# Substitutions in a nanobody against a VWFA domain-containing protein

Target, a VWFA domain-containing protein: MPNPNRRHITVILDRSGSMDRIKDDAEGGLKAFLAAQHGHPAETLISLYQFDHRYDVVYEYRPLTDLPDFTLLPAGKTALLDAIGTTLTRMQDHLEAMPDGERPSEIIVVILTDGHENASTRWRSRTAIRHLIEEQTRHGWTFHYLDATPDAFTNAAHLGIRPDTTLRFSTDRTAEALARLGRVTSHGEQGFTDDDRDATSH

Starting nanobody (VHH): QVQLQESGGGLVQAGGSLRLSCVASGRTSGIILNVWFRQAPGKERKFVAAISRYGTTYAESVKGRFTISRDNAKNTVHLQMNSLKPEDTAVYYCHSIHYKEAAEYWGKGTQVTVSS

The site was mostly helical, covering target residues G85 to E96 and T127 to H139, with loop residues such as R122, W123 and W141 alongside. The nanobody started out touching it with all three CDRs and some framework. Numbering runs sequentially along each chain and follows no antibody scheme.

All structures and binding outcomes here were computed, and none was measured in an assay. Each design was built on, and compared with, the best one so far, called the current lead.

## I97M+Y99F

The predicted outcome of I97M+Y99F for target engagement was a loss. In CDR3, I97 had rested against target W123, H131 and L132, while Y99 lay on target T89 and made a backbone hydrogen bond to R122. The pair traded a branched side chain for a flexible one and removed a hydroxyl. The variant could not be placed reliably, and this design alone could not apportion the blame.

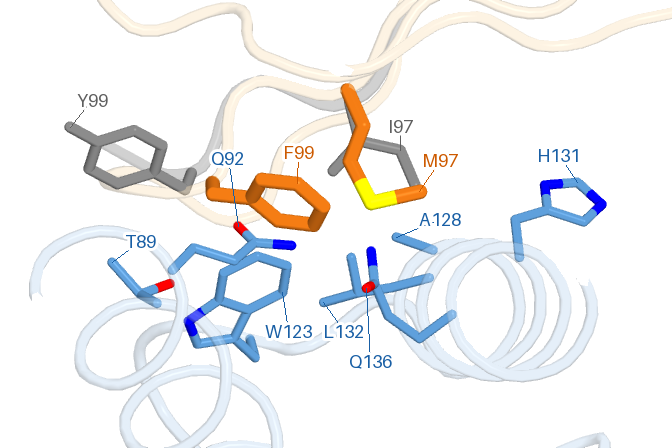
I97M+Y99F overlaid on the earlier pose, with old side chains in gray, new ones in orange and target residues, including T89, W123 and L132, in blue. Each close-up shows one of several predicted models, with close polar atoms joined by dashes; only those that persist from model to model count as bonds in the text.

## E104Q

My guess from the prediction was that E104Q weakened binding. CDR3 residue E104 had sat against target T127 and A128 and hydrogen-bonded to H131. Glutamine keeps the size but drops the charge, so the carboxylate may have mattered, though the new pose was too uncertain to tell.

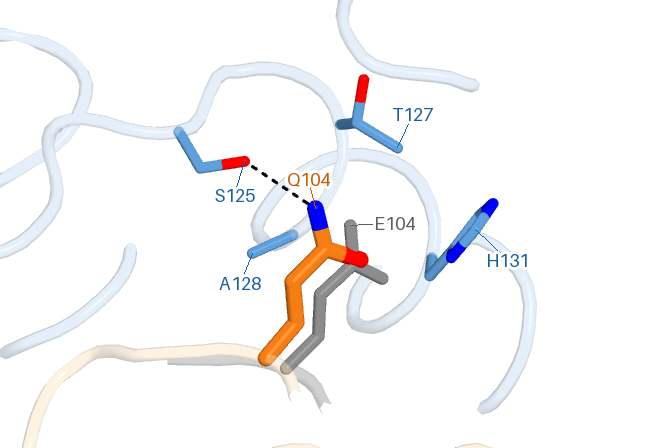
E104Q beside target S125, T127, A128 and H131.

## I97E

I97E vs. the current lead: weaker predicted binding. No dependable pose emerged. Putting a charge against the largely nonpolar target surface of W123 and L132 probably cost hydration that nothing repaid.

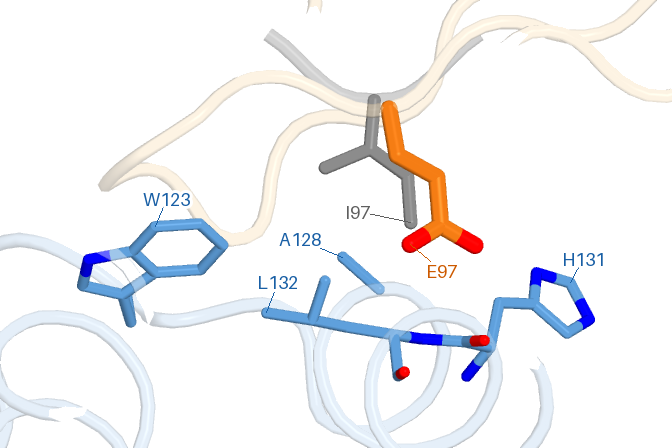
I97E superimposed on the earlier pose, near target W123, H131 and L132.

## A50Y

For A50Y, the modelled result was a loss of engagement. A50 in CDR2 had only grazed target E135. There may have been no room for a tyrosine ring, but without a trustworthy pose that remained an inference.

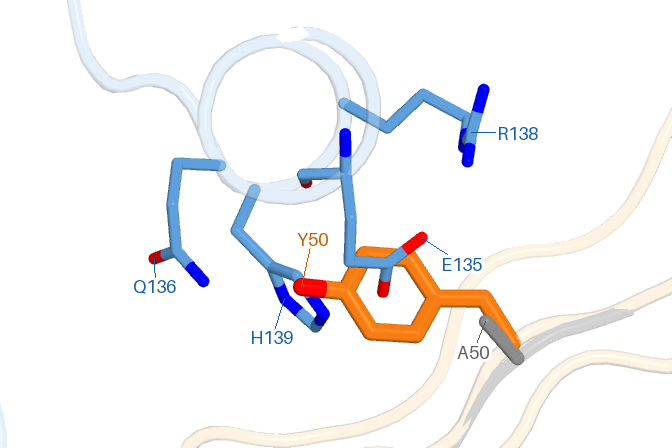
A50Y laid over the earlier pose, near target E135, R138 and H139.

## H95W

I took the prediction to mean that H95W weakened binding. CDR3 residue H95 had both leaned on target H131 and hydrogen-bonded to it. Tryptophan is bulkier and lacks histidine's acceptor nitrogen, so it plausibly spoiled that pairing. Its placement was unresolved.

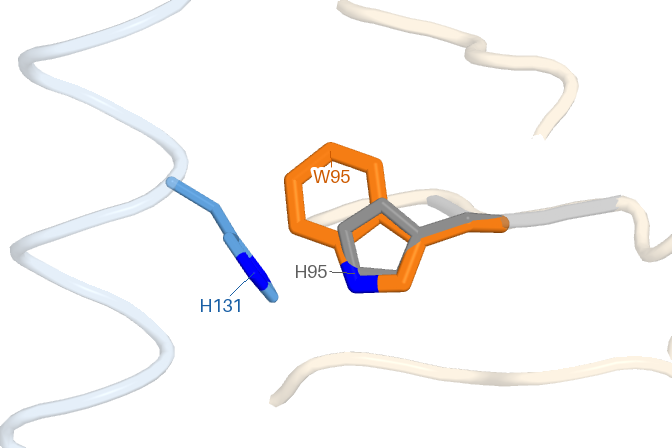
H95W overlaid on the earlier pose, next to target H131.

## I97V

Against the current lead, I97V was predicted to be weaker, again with an uncertain pose. Valine keeps the branching but is a carbon shorter, and may have underfilled the space by target W123, H131 and L132. Being hydrophobic was apparently not enough.

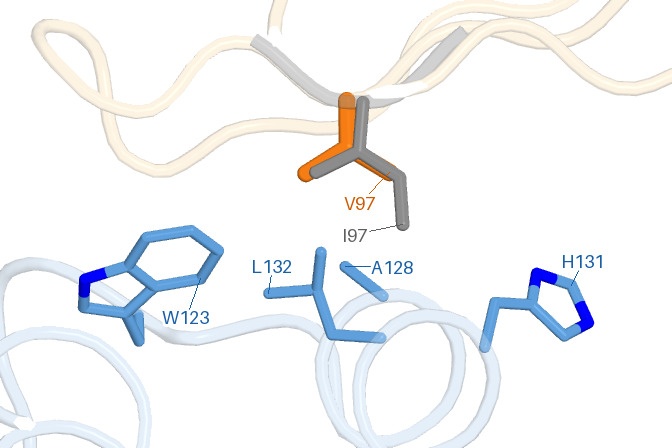
I97V among target W123, A128, H131 and L132.

## Y99F

The computed outcome of Y99F alone was a loss. Phenylalanine could in principle keep both the ring contact with target T89 and the backbone bond to R122, yet no convincing pose formed. The tyrosine hydroxyl seemed useful for a reason the contacts did not reveal. The starting sequence remained the current lead.

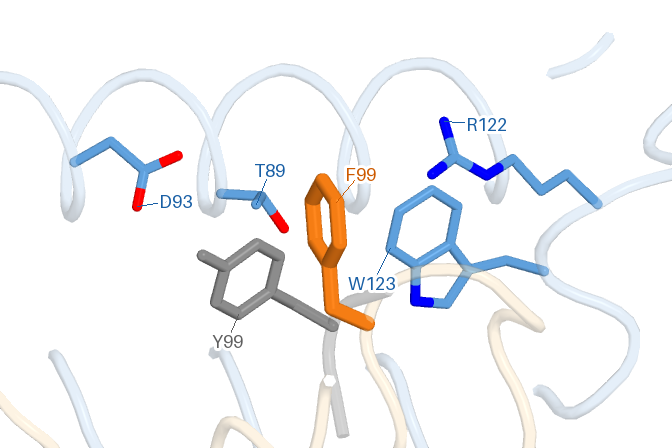
Y99F near target T89, D93, R122 and W123.

## H98S

My reading was that H98S greatly strengthened predicted binding. CDR3 residue H98 had made no consistent contact, and serine only brushed target W123. Binder E104 even lost its hydrogen bond to target H131, so that bond was evidently dispensable.

The contacts did not explain the gain. Perhaps a smaller residue let the loop settle and present its neighbours I97 and Y99 better. H98S was carried forward.

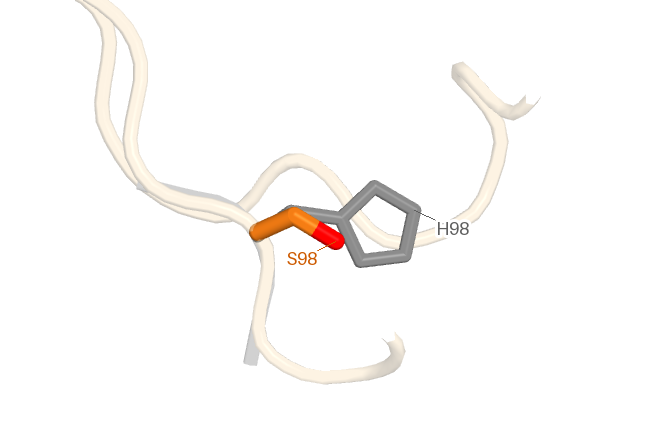
H98S, with no target residue close enough to be drawn.

## Y99L+K100R

Y99L+K100R vs. the current lead: much weaker in the prediction. Locally, the contacts looked attractive. L99 touched target T89, W123 and L132, though without tyrosine's backbone bond to R122. R100 kept lysine's backbone bond to R122 and added a salt bridge to target D93.

Elsewhere, binder I32 and L33 came off target L132, and Y54 came off W141. The altered CDR3 may have shifted the other loops, but neither substitution could be singled out.

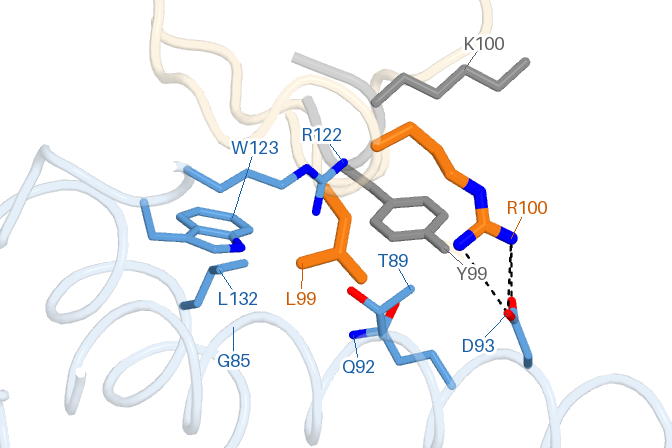
Y99L+K100R near target T89, D93, R122, W123 and L132.

## Y54L

The predicted effect of Y54L on engagement was an improvement. In CDR2, tyrosine had spanned target Q92, L95, Q136, H139 and W141, whereas leucine held only H139 and W141. Leucine suits those rings chemically, but the smaller footprint did not explain the gain. Y54L joined the current lead.

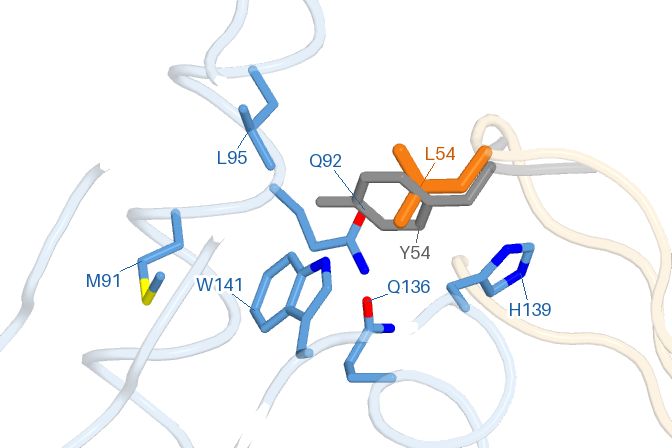
Y54L facing target Q92, L95, Q136, H139 and W141.

## L54V

Going by the model, my guess was that L54V weakened binding considerably. Valine kept target H139 and picked up L95 but lost W141, which both leucine and tyrosine had reached. It was probably too short. Binder T57 also lost a hydrogen bond to target R138, and a new salt bridge from binder R53 to target D93 did not compensate.

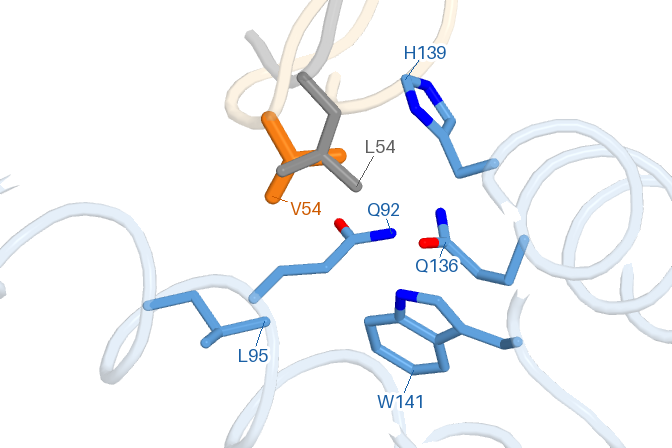
L54V near target L95, H139 and W141.

## S52A

Next to the current lead, S52A came out weaker in the model. By then, CDR2 residue S52 made only glancing contact with target E135 and H139, and alanine made no lasting contact at all. Binder L54 left target H139 and gained E96, while T57 lost its bond to target R138. The serine hydroxyl may have helped hold the loop in position.

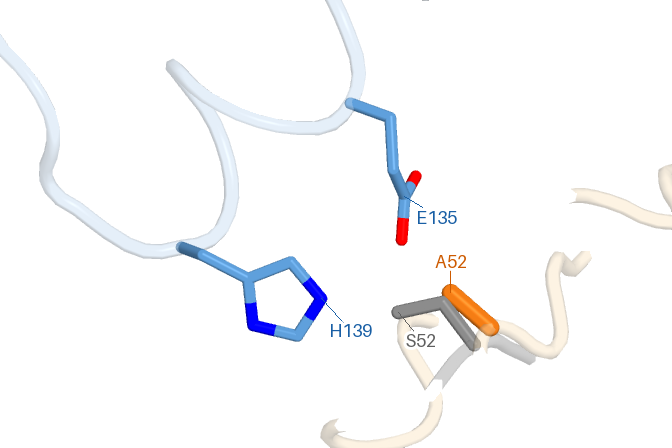
S52A beside target E135 and H139.

## R53Y

R53Y brought a predicted improvement in engagement. The CDR2 arginine had lain against target E96 and formed a salt bridge with it. Tyrosine gave up that bridge but spread across Q92, L95 and E96, and binder L54 gained contact with target Q136. Exposed salt bridges compete with water, so a ring covering the helix was plausibly worth more. R53Y was kept.

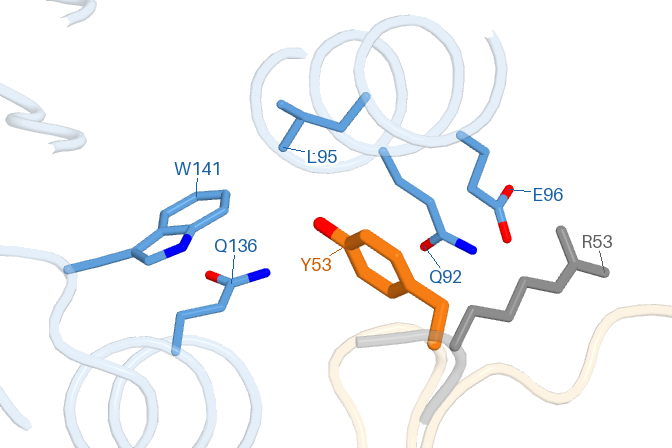
R53Y against target Q92, L95 and E96.

## I32A+L54Y

I read I32A+L54Y as strengthening predicted binding. In CDR1, I32 had rested on target Q92 and L132, while alanine merely skimmed Q92. The restored Y54 added target Q92 and L95 to leucine's contacts with Q136, H139 and W141. Binder Y53 gained hydrogen bonds to target R103 and the L95 backbone, and Y99 reached target L88, although I97 lost H131.

Tyrosine had earlier been outdone by leucine at position 54, so context seemed to matter. Trimming residue 32 may have made room for the rings, or Y53 may have favored an aromatic neighbour. Neither substitution was isolated in this background, and both were carried forward.

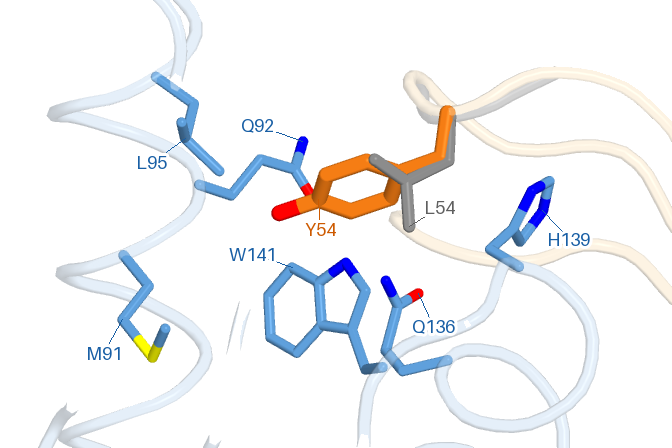
L54Y with target Q92, L95, Q136, H139 and W141.

## I97L

I97L vs. the current lead: roughly equivalent predicted binding. Leucine touched target W123, A128 and L132 just as isoleucine had, consistent with their matching size. Hydrogen bonds appeared from binder S52 to target E135, and from E104 to target T127 and the A128 backbone. Meanwhile, binder L33 lost target L132 and T57 lost E135. These shifts apparently cancelled, and I97 stayed.

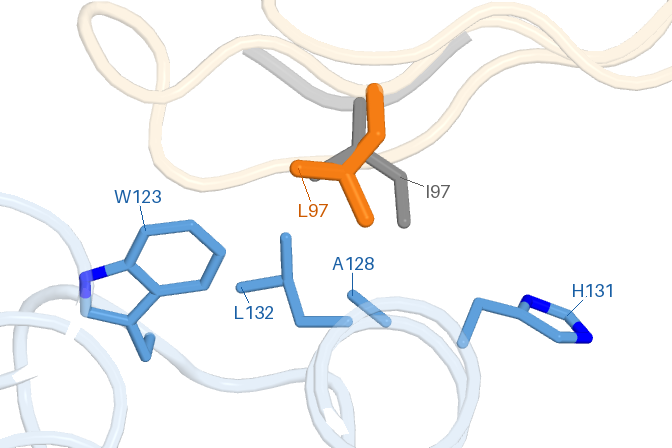
I97L among target W123, A128, H131 and L132.

## The resulting nanobody

The best design overall was I32A+R53Y+H98S, with position 54 back at its original tyrosine. It had a confidently modelled interface and was predicted to bind far better than the start.

Its sequence: QVQLQESGGGLVQAGGSLRLSCVASGRTSGIALNVWFRQAPGKERKFVAAISYYGTTYAESVKGRFTISRDNAKNTVHLQMNSLKPEDTAVYYCHSISYKEAAEYWGKGTQVTVSS

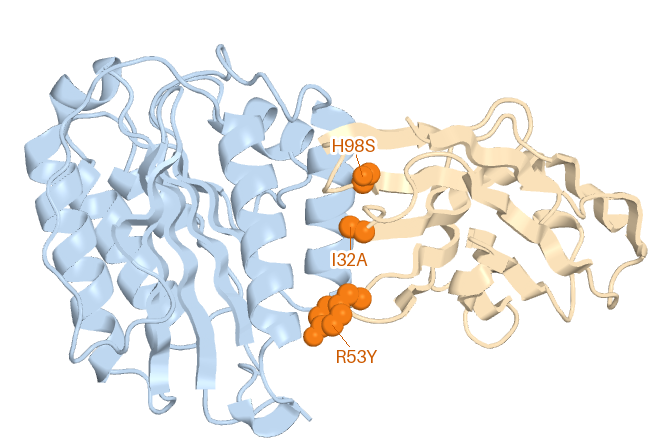
The whole final complex, with the target in pale blue, the nanobody in pale orange and side chains that differ from the start as orange spheres.

## What this target wants from a binder

In CDR2, the predictions favored tyrosine at 53, lying over target Q92, L95 and E96, and a side chain at 54 long enough to reach target W141. Leucine or tyrosine served there, depending on context, with tyrosine preferred in combination with A32. They also favored alanine at 50 and serine at 52.

In CDR3, they favored H95 against target H131, isoleucine or leucine at 97 against W123 and L132, and serine over histidine at 98. Y99 covered target L88, T89, Q92, W123 and L132, and E104 met S125, T127 and A128. Binder L33, T57, A102 and framework F37, F47 and W106 completed the interface but were never varied.

The predictions argued against valine at 54 or 97, charge at 97, large rings at 50 or 95, neutralizing E104 and removing the hydroxyl from S52 or Y99. Several of those warnings came from uncertain poses before H98S, so their explanations remained tentative. Salt bridges were a poor guide: both designs that gained one to target D93 fared much worse, while the one that traded the E96 bridge for aromatic packing improved.